The starting design is an antibody Fv against a DUF6950 domain-containing protein from Ascidiaceihabitans. Its VH loops gather around a surface loop of the target, while VL rests on an adjoining patch. All structures and binding changes here are computational predictions, not experimental observations.

Target sequence: MTFTRLPDWRKHLLAYLQQTARTPFEEGLNDCALFVAGGVLAMTGHDFAAPYRGQYSTTVGGMRLLRDNGFADHIALAKSHLPTKPLAFANVGDAAVMPSSDGPALGIVQGPNVYVLAPSGLAHLPLTNATEILGV

Starting Fv: VH: EVQLQQSGAELVKPGASVKLSCTASGFTIKDTAMHWVKQRPEKGLEWIGRIMAGIGRTKYDPKFQDKATITADTSSNTAYLQLSSLTSEDTAVYYCAGRKVPGLSYWGQGTTLTVSS VL: DIQMTQSPASLSASVGETVTITCRASGNIDKYLAWYQQKQGKSPQLLVYNANKLADGVPSRFSGSGSGTQYSLKINSLQPEDFGSYYCQHIYSEGSTFGGGTKLEIK

This is the structural model for those sequences.
């Protein structure tokens, strides 16, 4: 399935990122697994994480819900809704798979950097680190 | 095996409060959300709200926001529904429910509440 | 908030017939819809989630379909154990809403 960006998607994405930066990290509401889905919701009006948001209180609980619904992790969930896109065609608002010491993470492209959400808050990583781009 | 065991039937007077319980076995409520559902005779199912038991965050249907309080005790693996200022409209069966898939996969047996003079 | 309109409110059918129950949402719900069966005096049981996925142990004569605002539950070749009440439910992060229910009775 392909989502279509809203006419004012840039304004919506900016507002979402600003709100996320001011919102405490909280498993099940504002966490690493929900971050990209929130961006897609802001840009398109569709929330592919709607079945999971507000339904778990720990990392273990979130992983169990995903596995019980046939997904190994939150990246698998995102890939089930967003098409893979060549790295060279990454645009602002696309999702990026980012390597990390704790396994792959998922972020939102913003120019030369990718926003990622961690327990310590919203951070930036170089887009050149991305291993995959998912089109929004 | 997942089971949700609810407290027994209650007969209470108008104006009182009551606290219903739901104890889970076969999973840890700390990791999940627990839901409460009301069913009056000849009325359908009504979602009351849910608690994210591990962090204590709640969400209620607006109809129940001033009527219901959902709490949880993760050490006893038990969720609670407190109903205040009871009236005859609160006479119903109350269910607790939990999730496995995107739907209420596990249901308690229900607790009958009767509000009568 | 999303409103769910379920129809019909009641339905009579014979064993072996095929019936269809519908739910209309007041706005797009992206297939985040579940169906439940409730037999007299029992707790509800999940039949379908995500509009068209059968829950574990549900017979294949049950099927769900739909998208956007329109959803249906179809029961092929009714069996005696299928009589009871049926409810749809929209679930999403901000809340949940049940349809008004459909009582399925034997003719």
């Amino acid at each position: 399935m392909t989502f279509t960006r809203l006419p004012d998607w840039r304004k919506h994405l900016l507002a979402y990122l600003q709100q996320t930066a001011r919102t405490p990290f909280e498993e099940g509401l504002n966490d690493c697994a929900l971050f990209v889905a929130g961006g897609v919701l802001a840009m398109t009006g569709h929330d592919f994480a709607a079945p999971y948001r507000g339904q778990y209180s720990t990392t273990v609980g979130g992983m169990r819900l995903l596995r019980d619904n046939g997904f190994a992790d939150h990246i698998a969930l995102a890939k089930s809704h967003l098409p893979t896109k060549p790295l060279a065609f990454a645009n602002v608002g696309d999702a990026a798979v980012m390597p990390s010491s704790d396994g792959p993470a998922l972020g939102i492209v913003q120019g030369p950097n990718v926003y990622v959400l961690a327990p310590s808050g919203l951070a930036h990583l170089p887009l050149t680190n991305a291993t995959e781009i998912l089109g929004v | 095996e997942v089971q949700l065991q609810q407290s027994g039937a209650e007969l209470v007077k108008p104006g009182a409060s009551v606290k219903l319980s739901c104890t889970a076995s076969g999973f840890t409520i700390k990791d999940t959300a627990m839901h409460w559902v009301k069913q009056r005779p000849e009325k359908g199912l009504e979602w009351i709200g849910r608690i994210m038991a591990g962090i204590g965050r709640t969400k209620y249907d607006p109809k129940f926001q001033d009527k219901a309080t959902i709490t949880a005790d993760t050490s006893s693996n038990t969720a609670y529904l407190q109903l205040s200022s009871l009236t005859s409209e609160d006479t119903a069966v109350y269910y607790c429910a939990g999730r496995k898939v995107p739907g209420l996969s596990y249901w308690g047996q229900g607790t009958t509440l009767t509000v009568s003079s | 908030d999303i409103q769910m309109t379920q129809s019909p409110a009641s339905l009579s059918a014979s064993v072996g017939e095929t019936v269809t129950i519908t739910c209309r949402a007041s706005g797009n719900i992206d297939k985040y819809l579940a169906w439940y069966q409730q037999k007299q005096g029992k707790s509800p049981q999940l039949l379908v989630y995500n509009a068209n996925k059968l829950a574990d142990g549900v017979p294949s004569r049950f099927s769900g379909s739909g998208s956007g605002t329109q959803y249906s539950l179809k029961i092929n070749s009714l069996q005696p154990e299928d009589f009871g009440s049926y409810y749809c439910q929209h679930i999403y992060s901000e809340g949940s809403t049940f349809g008004g229910g459909t009582k399925l009775e034997i003719k």

Numbering runs sequentially along each chain, not by an antibody scheme. Binder residues are labelled VH or VL, and unlabelled residues belong to the target.

At the centre, VH Asp31 and VH Ala33 pair backbone to backbone with Ser57 and Gln55, respectively. VH His35 and VH Arg99 also hydrogen-bond to Gln55. Salt bridges join VH Arg57 to Glu26 and VH Asp31 to Arg64, and VL Tyr32 lies across Ala50 and Pro51.

## Mutant 1

In VH M34I+M52N+R57K+R99I, only VH Met34 starts without a steady target contact. VH Met52 rests against Gly28, Leu29 and Gly54, VH Arg57 pairs with Glu26, and VH Arg99 bonds to Gln55 and the Pro51 backbone.

The combination is predicted to weaken binding. VH Lys57 keeps the salt bridge, but VH Asn52 trades packing for polar contacts, VH Ile99 cannot make arginine's hydrogen bonds, and several bonds to Ser57 disappear. A looser hold on the central loop may be responsible.

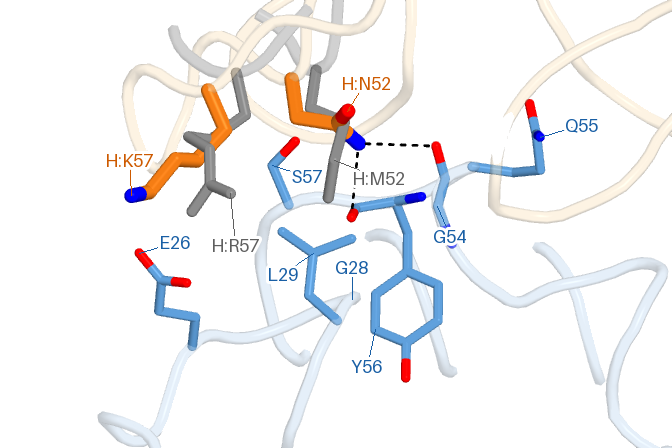
VH M52N+R57K near Glu26, Leu29, Gly54 and Tyr56, with old side chains gray, new ones orange and target residues blue. Throughout, dashed lines are the polar contacts of just the one model drawn; the text goes by what most predictions agree on, which may be fewer bonds.

## Mutant 2

VH K30D+R99G replaces a lysine that grazes Ser57 and Thr58, along with the arginine spanning Pro51 and Gln55.

The pair is predicted to be very harmful. The model cannot place this Fv reliably, so there are no new contacts to read. Glycine plausibly leaves a gap beside Gln55 and makes CDR-H3 floppier.

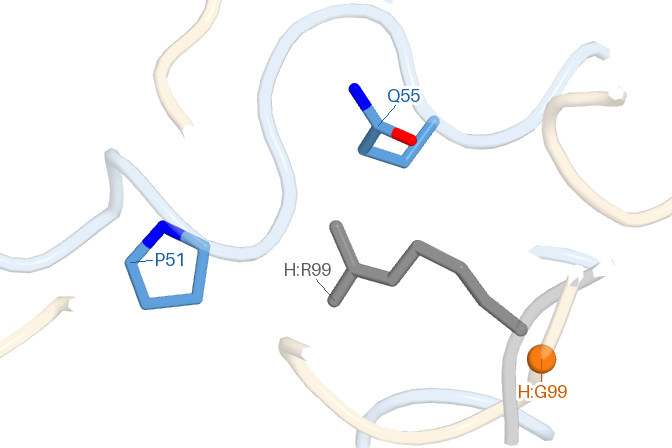
VH R99G overlaid on the earlier pose, beside Pro51 and Gln55.

## Mutant 3

Next is VH D31Y+K100R. VH Asp31 bonds to Ser57 and Thr58 and pairs with Arg64, while VH Lys100 leans on Asp68.

By the model, this mutant is far less likely to bind, and its position on the target is uncertain. Tyrosine is the likelier culprit, since it removes a charge and adds bulk at a closely fitted site, but neither substitution is tested alone.

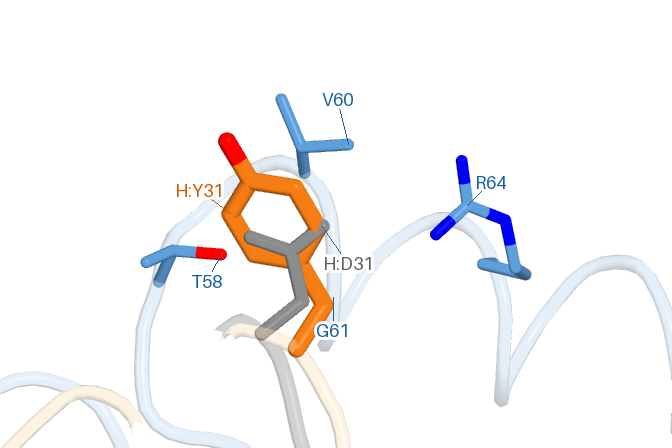
VH D31Y on the earlier pose, among Thr58, Val60, Gly61 and Arg64.

## Mutant 4

VH K30L + VL Y49G alters the rim, where VH Lys30 skims Ser57 and Thr58 and VL Tyr49 just reaches Asn69.

The result is inferior by the score. VH Leu30 remains peripheral, VL Gly49 makes no lasting contact, and VH Pro102 comes away from Pro51. The framework tyrosine may help prop up CDR-H3.

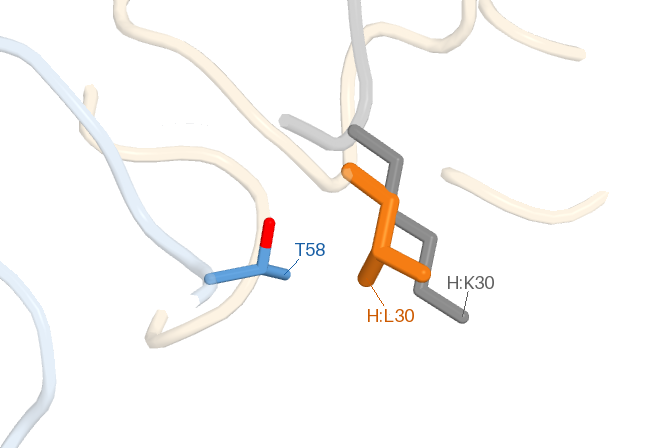
VH K30L beside Thr58.

## Mutant 5

This mutant combines VH T32N+R50S+I55T with VL N50G. VH Thr32 bonds through its backbone to Ser57, VH Arg50 bonds to the Gly54 backbone, VH Ile55 meets Glu26, and VL Asn50 brushes Asn69.

Together they are predicted to impair binding severely, and no dependable complex emerges. Serine is probably too short to replace arginine's bond to Gly54, although any of the four could contribute.

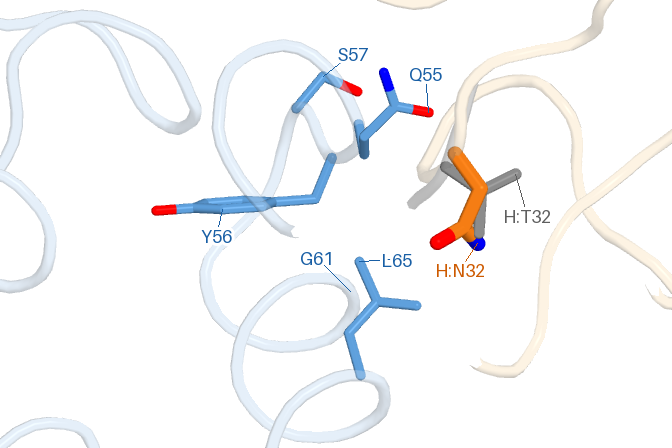
VH T32N with Gln55, Tyr56, Ser57, Gly61 and Leu65.

## Mutant 6

VH R99H + VL Y32R changes two neighbours of Pro51. VH Arg99 bonds to its backbone, while VL Tyr32 covers it and Ala50 and bonds to the Asp47 backbone.

Predicted binding is much weaker, with no trustworthy placement. Histidine lacks arginine's reach, and a flexible charged chain is probably a poor substitute for a ring over nonpolar residues.

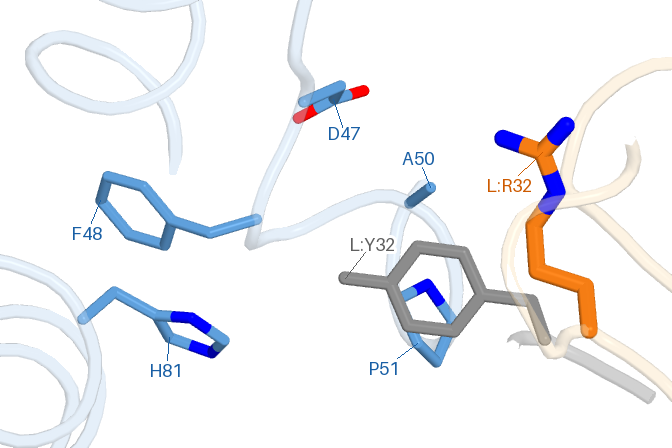
VL Y32R near Asp47, Phe48, Ala50 and Pro51.

## Mutant 7

VH K100T + VL Y32W shortens the lysine lying against Asp68 and enlarges the ring over Ala50 and Pro51.

This is predicted to be harmful. VL Trp32 preserves the packing but loses the bond to the Asp47 backbone, and VH Thr100 only grazes Asp68 and its helix neighbours. Both seem to give something up without compensation.

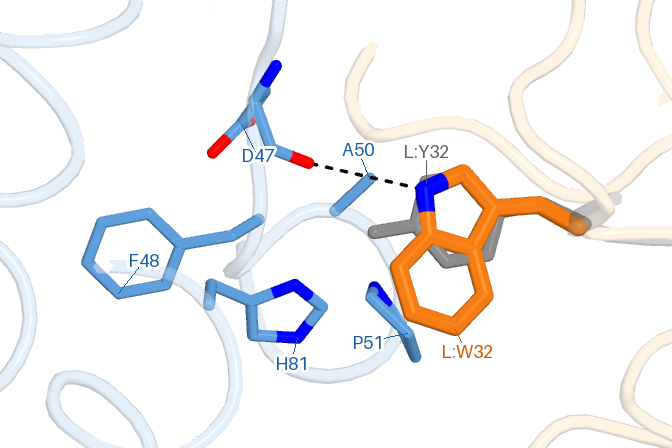
VL Y32W facing Asp47, Phe48, Ala50 and Pro51.

## Mutant 8

In VH R57T + VL Y92T, the outgoing arginine pairs with Glu26 and rests on Leu29, whereas the tyrosine has only a glancing contact with Ala50.

By the score it is far inferior, and the model settles on no clear binding mode. Threonine has neither the charge nor the length for the Glu26 salt bridge, which could explain much of the loss.

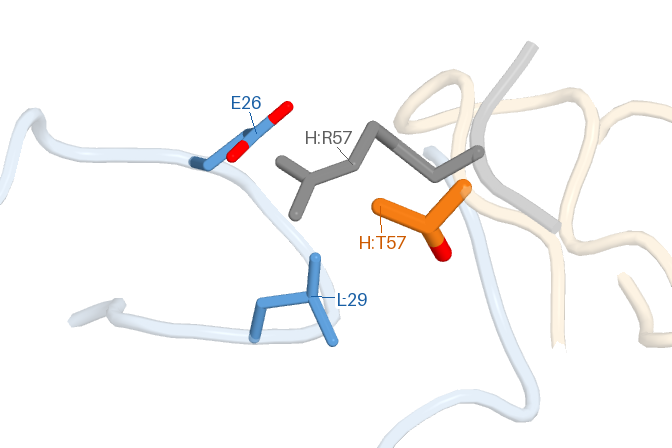
VH R57T superimposed on the earlier pose, next to Glu26 and Leu29.

## Mutant 9

VH K100D + VL N50Q swaps the lysine against Asp68 and the asparagine at the edge of Asn69.

The substitutions are predicted to weaken binding sharply. VL Gln50 is as marginal as its predecessor, but VH Asp100 puts a negative charge close to Asp68, making repulsion the natural explanation.

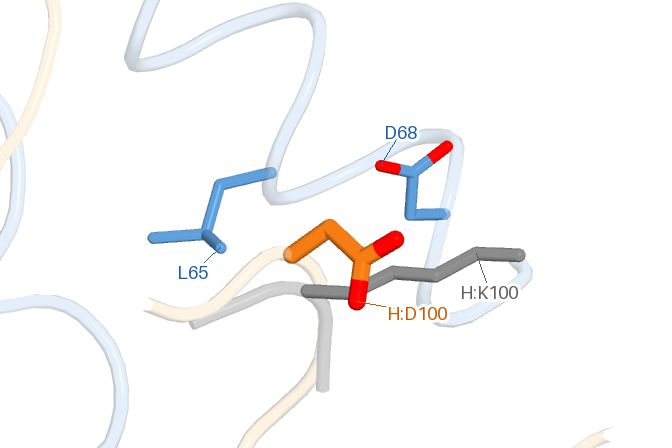
VH K100D beside Leu65 and Asp68.

## Mutant 10

VH T32N + VL D30Y is again made on the starting design, where the VH Thr32 backbone bonds to Ser57 and VL Asp30 bonds to His46.

The pair is predicted to improve binding and becomes the best design so far. VH Asn32 keeps the Ser57 bond and adds one to Arg64, VL Tyr30 settles against His46, and VL Tyr92 now bonds to the Gly45 and Asp47 backbones. These gains apparently outweigh losses that include the salt bridge from VH Asp31 to Arg64. VH T32N also appears in mutant 5, so a losing combination need not condemn every member.

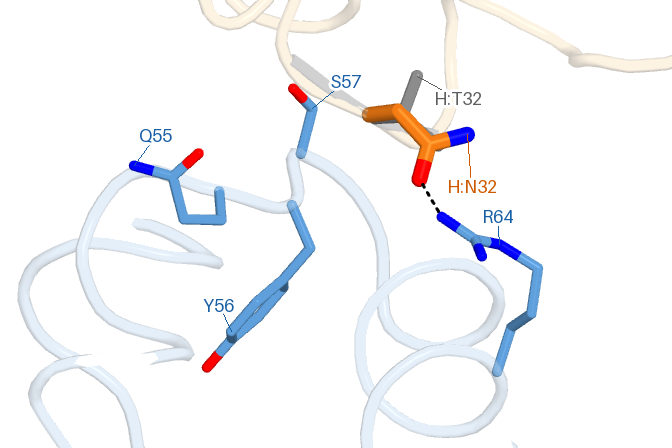
VH T32N with Gln55, Tyr56, Ser57 and Arg64.

## Mutant 11

On that background comes VH F27Y+I55F+R99K + VL Y32F. VH Phe27 grazes Arg64, VH Ile55 sits loosely near Glu26, VH Arg99 spans Pro51 and Gln55, and VL Tyr32 now bonds to the Phe48 backbone.

The model makes this mutant less likely to bind than the best design so far. VH Lys99 keeps arginine's contacts and VH Phe55 meets Glu26, but VL Phe32 packs without a hydrogen bond. That loss, with bonds to Ser57 and Gly45 lost elsewhere, may outweigh the added packing.

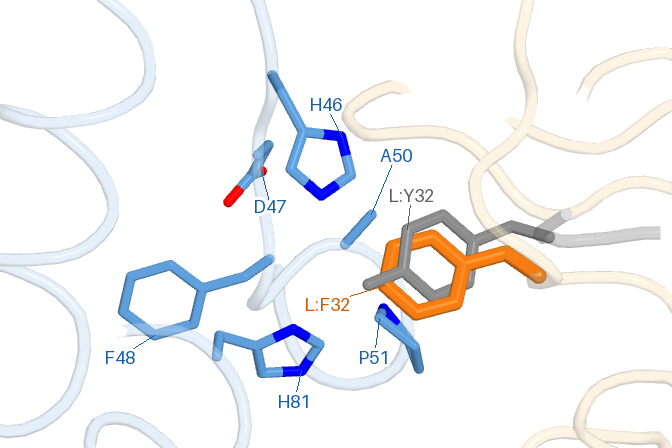
VL Y32F among His46, Phe48, Ala50 and Pro51.

## Mutant 12

VH D31R + VL Y92V replaces the aspartate contacting Ser57, Thr58 and Val60 and the tyrosine bonded to the Gly45 and Asp47 backbones.

Binding is predicted to be badly impaired, and the complex is too uncertain to interpret. Valine cannot supply the tyrosine's side-chain hydrogen bonds, and arginine may be both too large and unwelcome near Arg64.

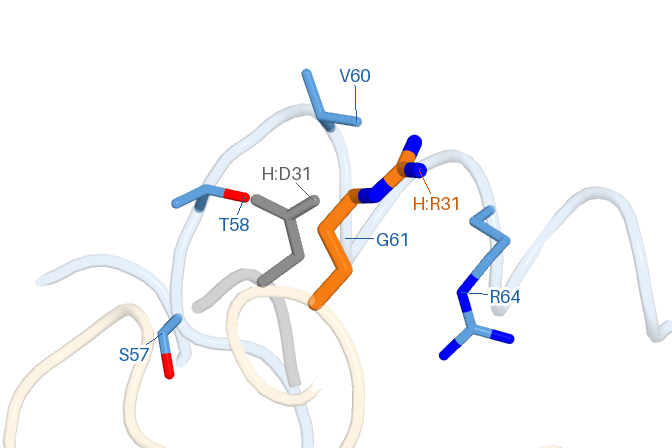
VH D31R laid onto the earlier pose, near Ser57, Thr58, Val60 and Arg64.

## Mutant 13

With VH I55Y + VL Y92S, the same tyrosine changes alongside an isoleucine that lightly touches Glu26, Glu27, Leu29 and Ser57.

This mutant is greatly inferior by the score. VH Tyr55 packs more closely and bonds to the Glu27 backbone, yet VL Ser92 retains only a faint contact with Ala50, and VH Asn32 loses its Ser57 bond. Together with mutants 8 and 12, this suggests that VL position 92 needs tyrosine's reach.

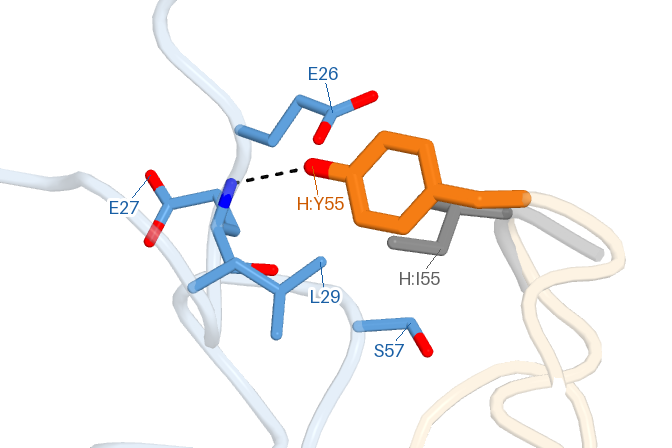
VH I55Y beside Glu26, Glu27, Leu29 and Ser57.

## Mutant 14

The substitutions are VH I55R+P102L+L104F + VL I91L. VH Ile55 is loosely engaged near Glu26, VH Pro102 rests on Pro51 and Asn69, VH Leu104 has no steady partner, and VL Ile91 skims Ala50.

The set is predicted to strengthen binding, and all four carry forward. VH Arg55 lies along Glu26 and Glu27 and bonds to the Ser57 backbone. VH Leu102 adds packing against Tyr52 and a backbone bond to Asn69, and the CDR-H3 backbone also engages Arg64. VH Phe104 and VL Leu91 make little or no contact. Positive charge probably suits the acidic loop, and replacing proline frees a backbone NH, but the credit cannot be divided.

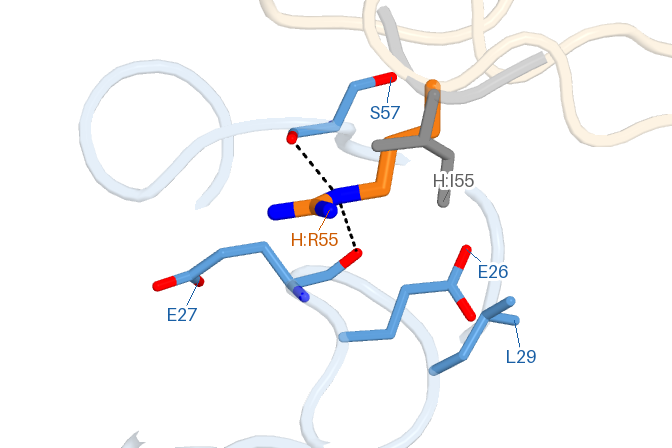
VH I55R alongside Glu26, Glu27, Leu29 and Ser57.

## Mutant 15

VH A53L+L102I enlarges an alanine that just meets Ser57 and reshapes the leucine against Pro51, Tyr52 and Asn69.

It is predicted to impair binding. VH Ile102 keeps the same partners and the VH Leu53 backbone bonds to Ser57, but VH Asn32 and VH Arg55 each lose a contact with that serine. The larger residue may displace its neighbours, though the contacts give no clear answer.

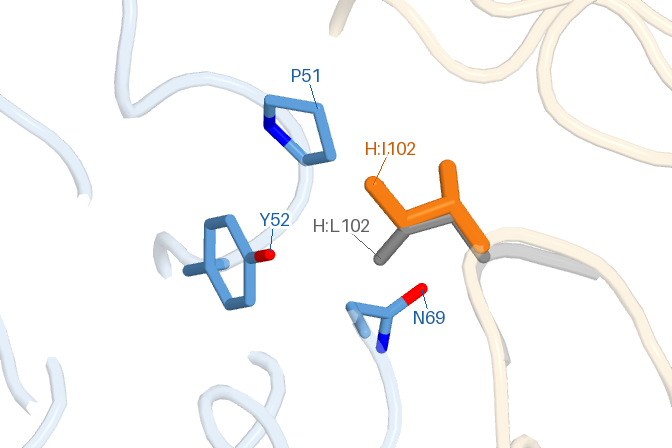
VH L102I against Pro51, Tyr52 and Asn69.

## Mutant 16

In VH T28S+R99M, the threonine has no regular target contact. The arginine bonds to Gln55 and the Pro51 backbone, and through its own backbone to Arg64.

This pair is predicted to be helpful and joins the best design so far. VH Met99 keeps the Gln55 packing and the backbone bond to Arg64, but arginine's other bonds go, as do some to Ser57 and Asn69 elsewhere. The contacts therefore don't explain the gain. Perhaps methionine fills the space without burying a charge, as glycine, branched isoleucine, histidine and charged lysine might not, though those came with different companions.

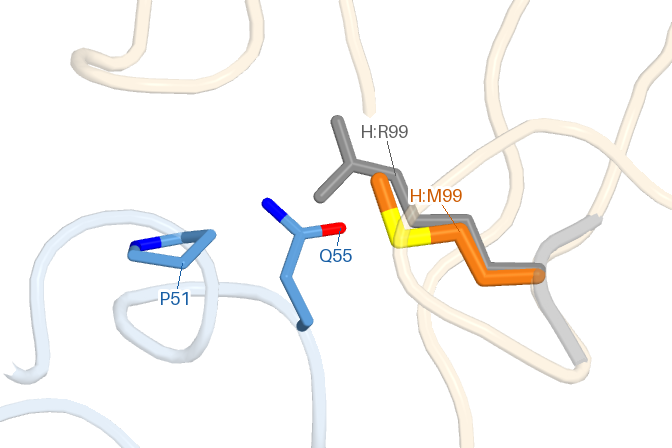
VH R99M beside Pro51 and Gln55.

## Mutant 17

Here VH R50F+G54S+V101F accompanies VL Y49V. VH Arg50 bonds to the backbone of target Gly54. The others touch only lightly: VH Gly54 at Ser57, VH Val101 around Asp68, and VL Tyr49 at Asn69.

By the model, the mutant is much less likely to bind. VH Phe101 gains packing against Asp68, but VH Phe50 meets target Gly54 without a hydrogen bond, and the CDR-H3 backbone releases Arg64. Extra aromatic surface seems a poor exchange for those bonds.

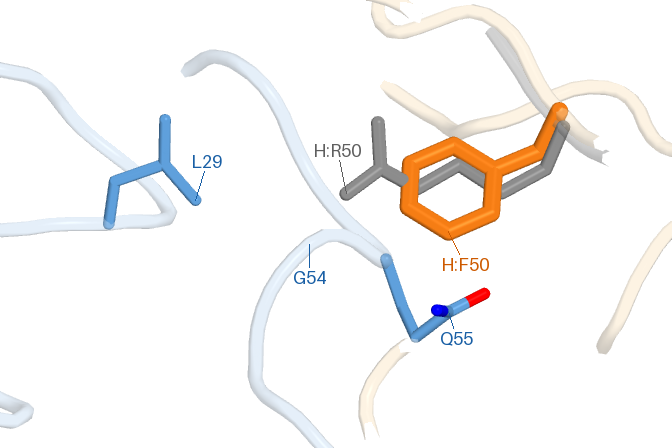
VH R50F near target Leu29, Gly54 and Gln55.

## What the predictions favor

The best design overall is mutant 16, far superior to the start by the score and modelled with a confident interface. It carries VH T28S+T32N+I55R+R99M+P102L+L104F and VL D30Y+I91L.

Final Fv: VH: EVQLQQSGAELVKPGASVKLSCTASGFSIKDNAMHWVKQRPEKGLEWIGRIMAGRGRTKYDPKFQDKATITADTSSNTAYLQLSSLTSEDTAVYYCAGMKVLGFSYWGQGTTLTVSS VL: DIQMTQSPASLSASVGETVTITCRASGNIYKYLAWYQQKQGKSPQLLVYNANKLADGVPSRFSGSGSGTQYSLKINSLQPEDFGSYYCQHLYSEGSTFGGGTKLEIK

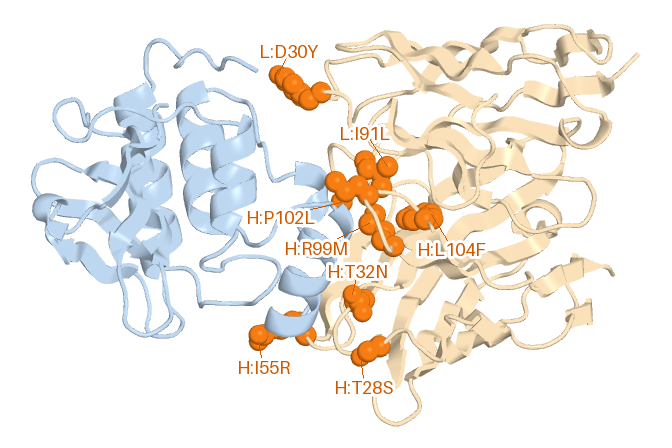
The whole final complex, with the target pale blue, the binder pale orange and side chains that differ from the start as orange spheres.

The predictions favor a binder that hydrogen-bonds along the target loop from Gly54 to Thr58, using VH Asp31, VH Ala33, VH His35 and VH Arg50, with VH Met52 packed alongside. Near Glu26 and Glu27, they favor long positive side chains at VH 55 and 57. Toward the helix carrying Arg64 and Asp68, they favor an amide at VH 32 and lysine at VH 100, with methionine at VH 99 against Gln55 and leucine at VH 102 against Pro51 and Tyr52. Tyrosines at VL 30, 32 and 92 suit the stretch from His46 to Pro51, the latter two providing hydrogen bonds as well as packing.

Because every mutant changes several residues, these preferences are inferences. With that caution, the predictions argue against an acid beside Asp68, bulky residues at VH 31, small ones at VL 92, and giving up the polar contacts of VH Arg50, VH Arg57 or VL Tyr32.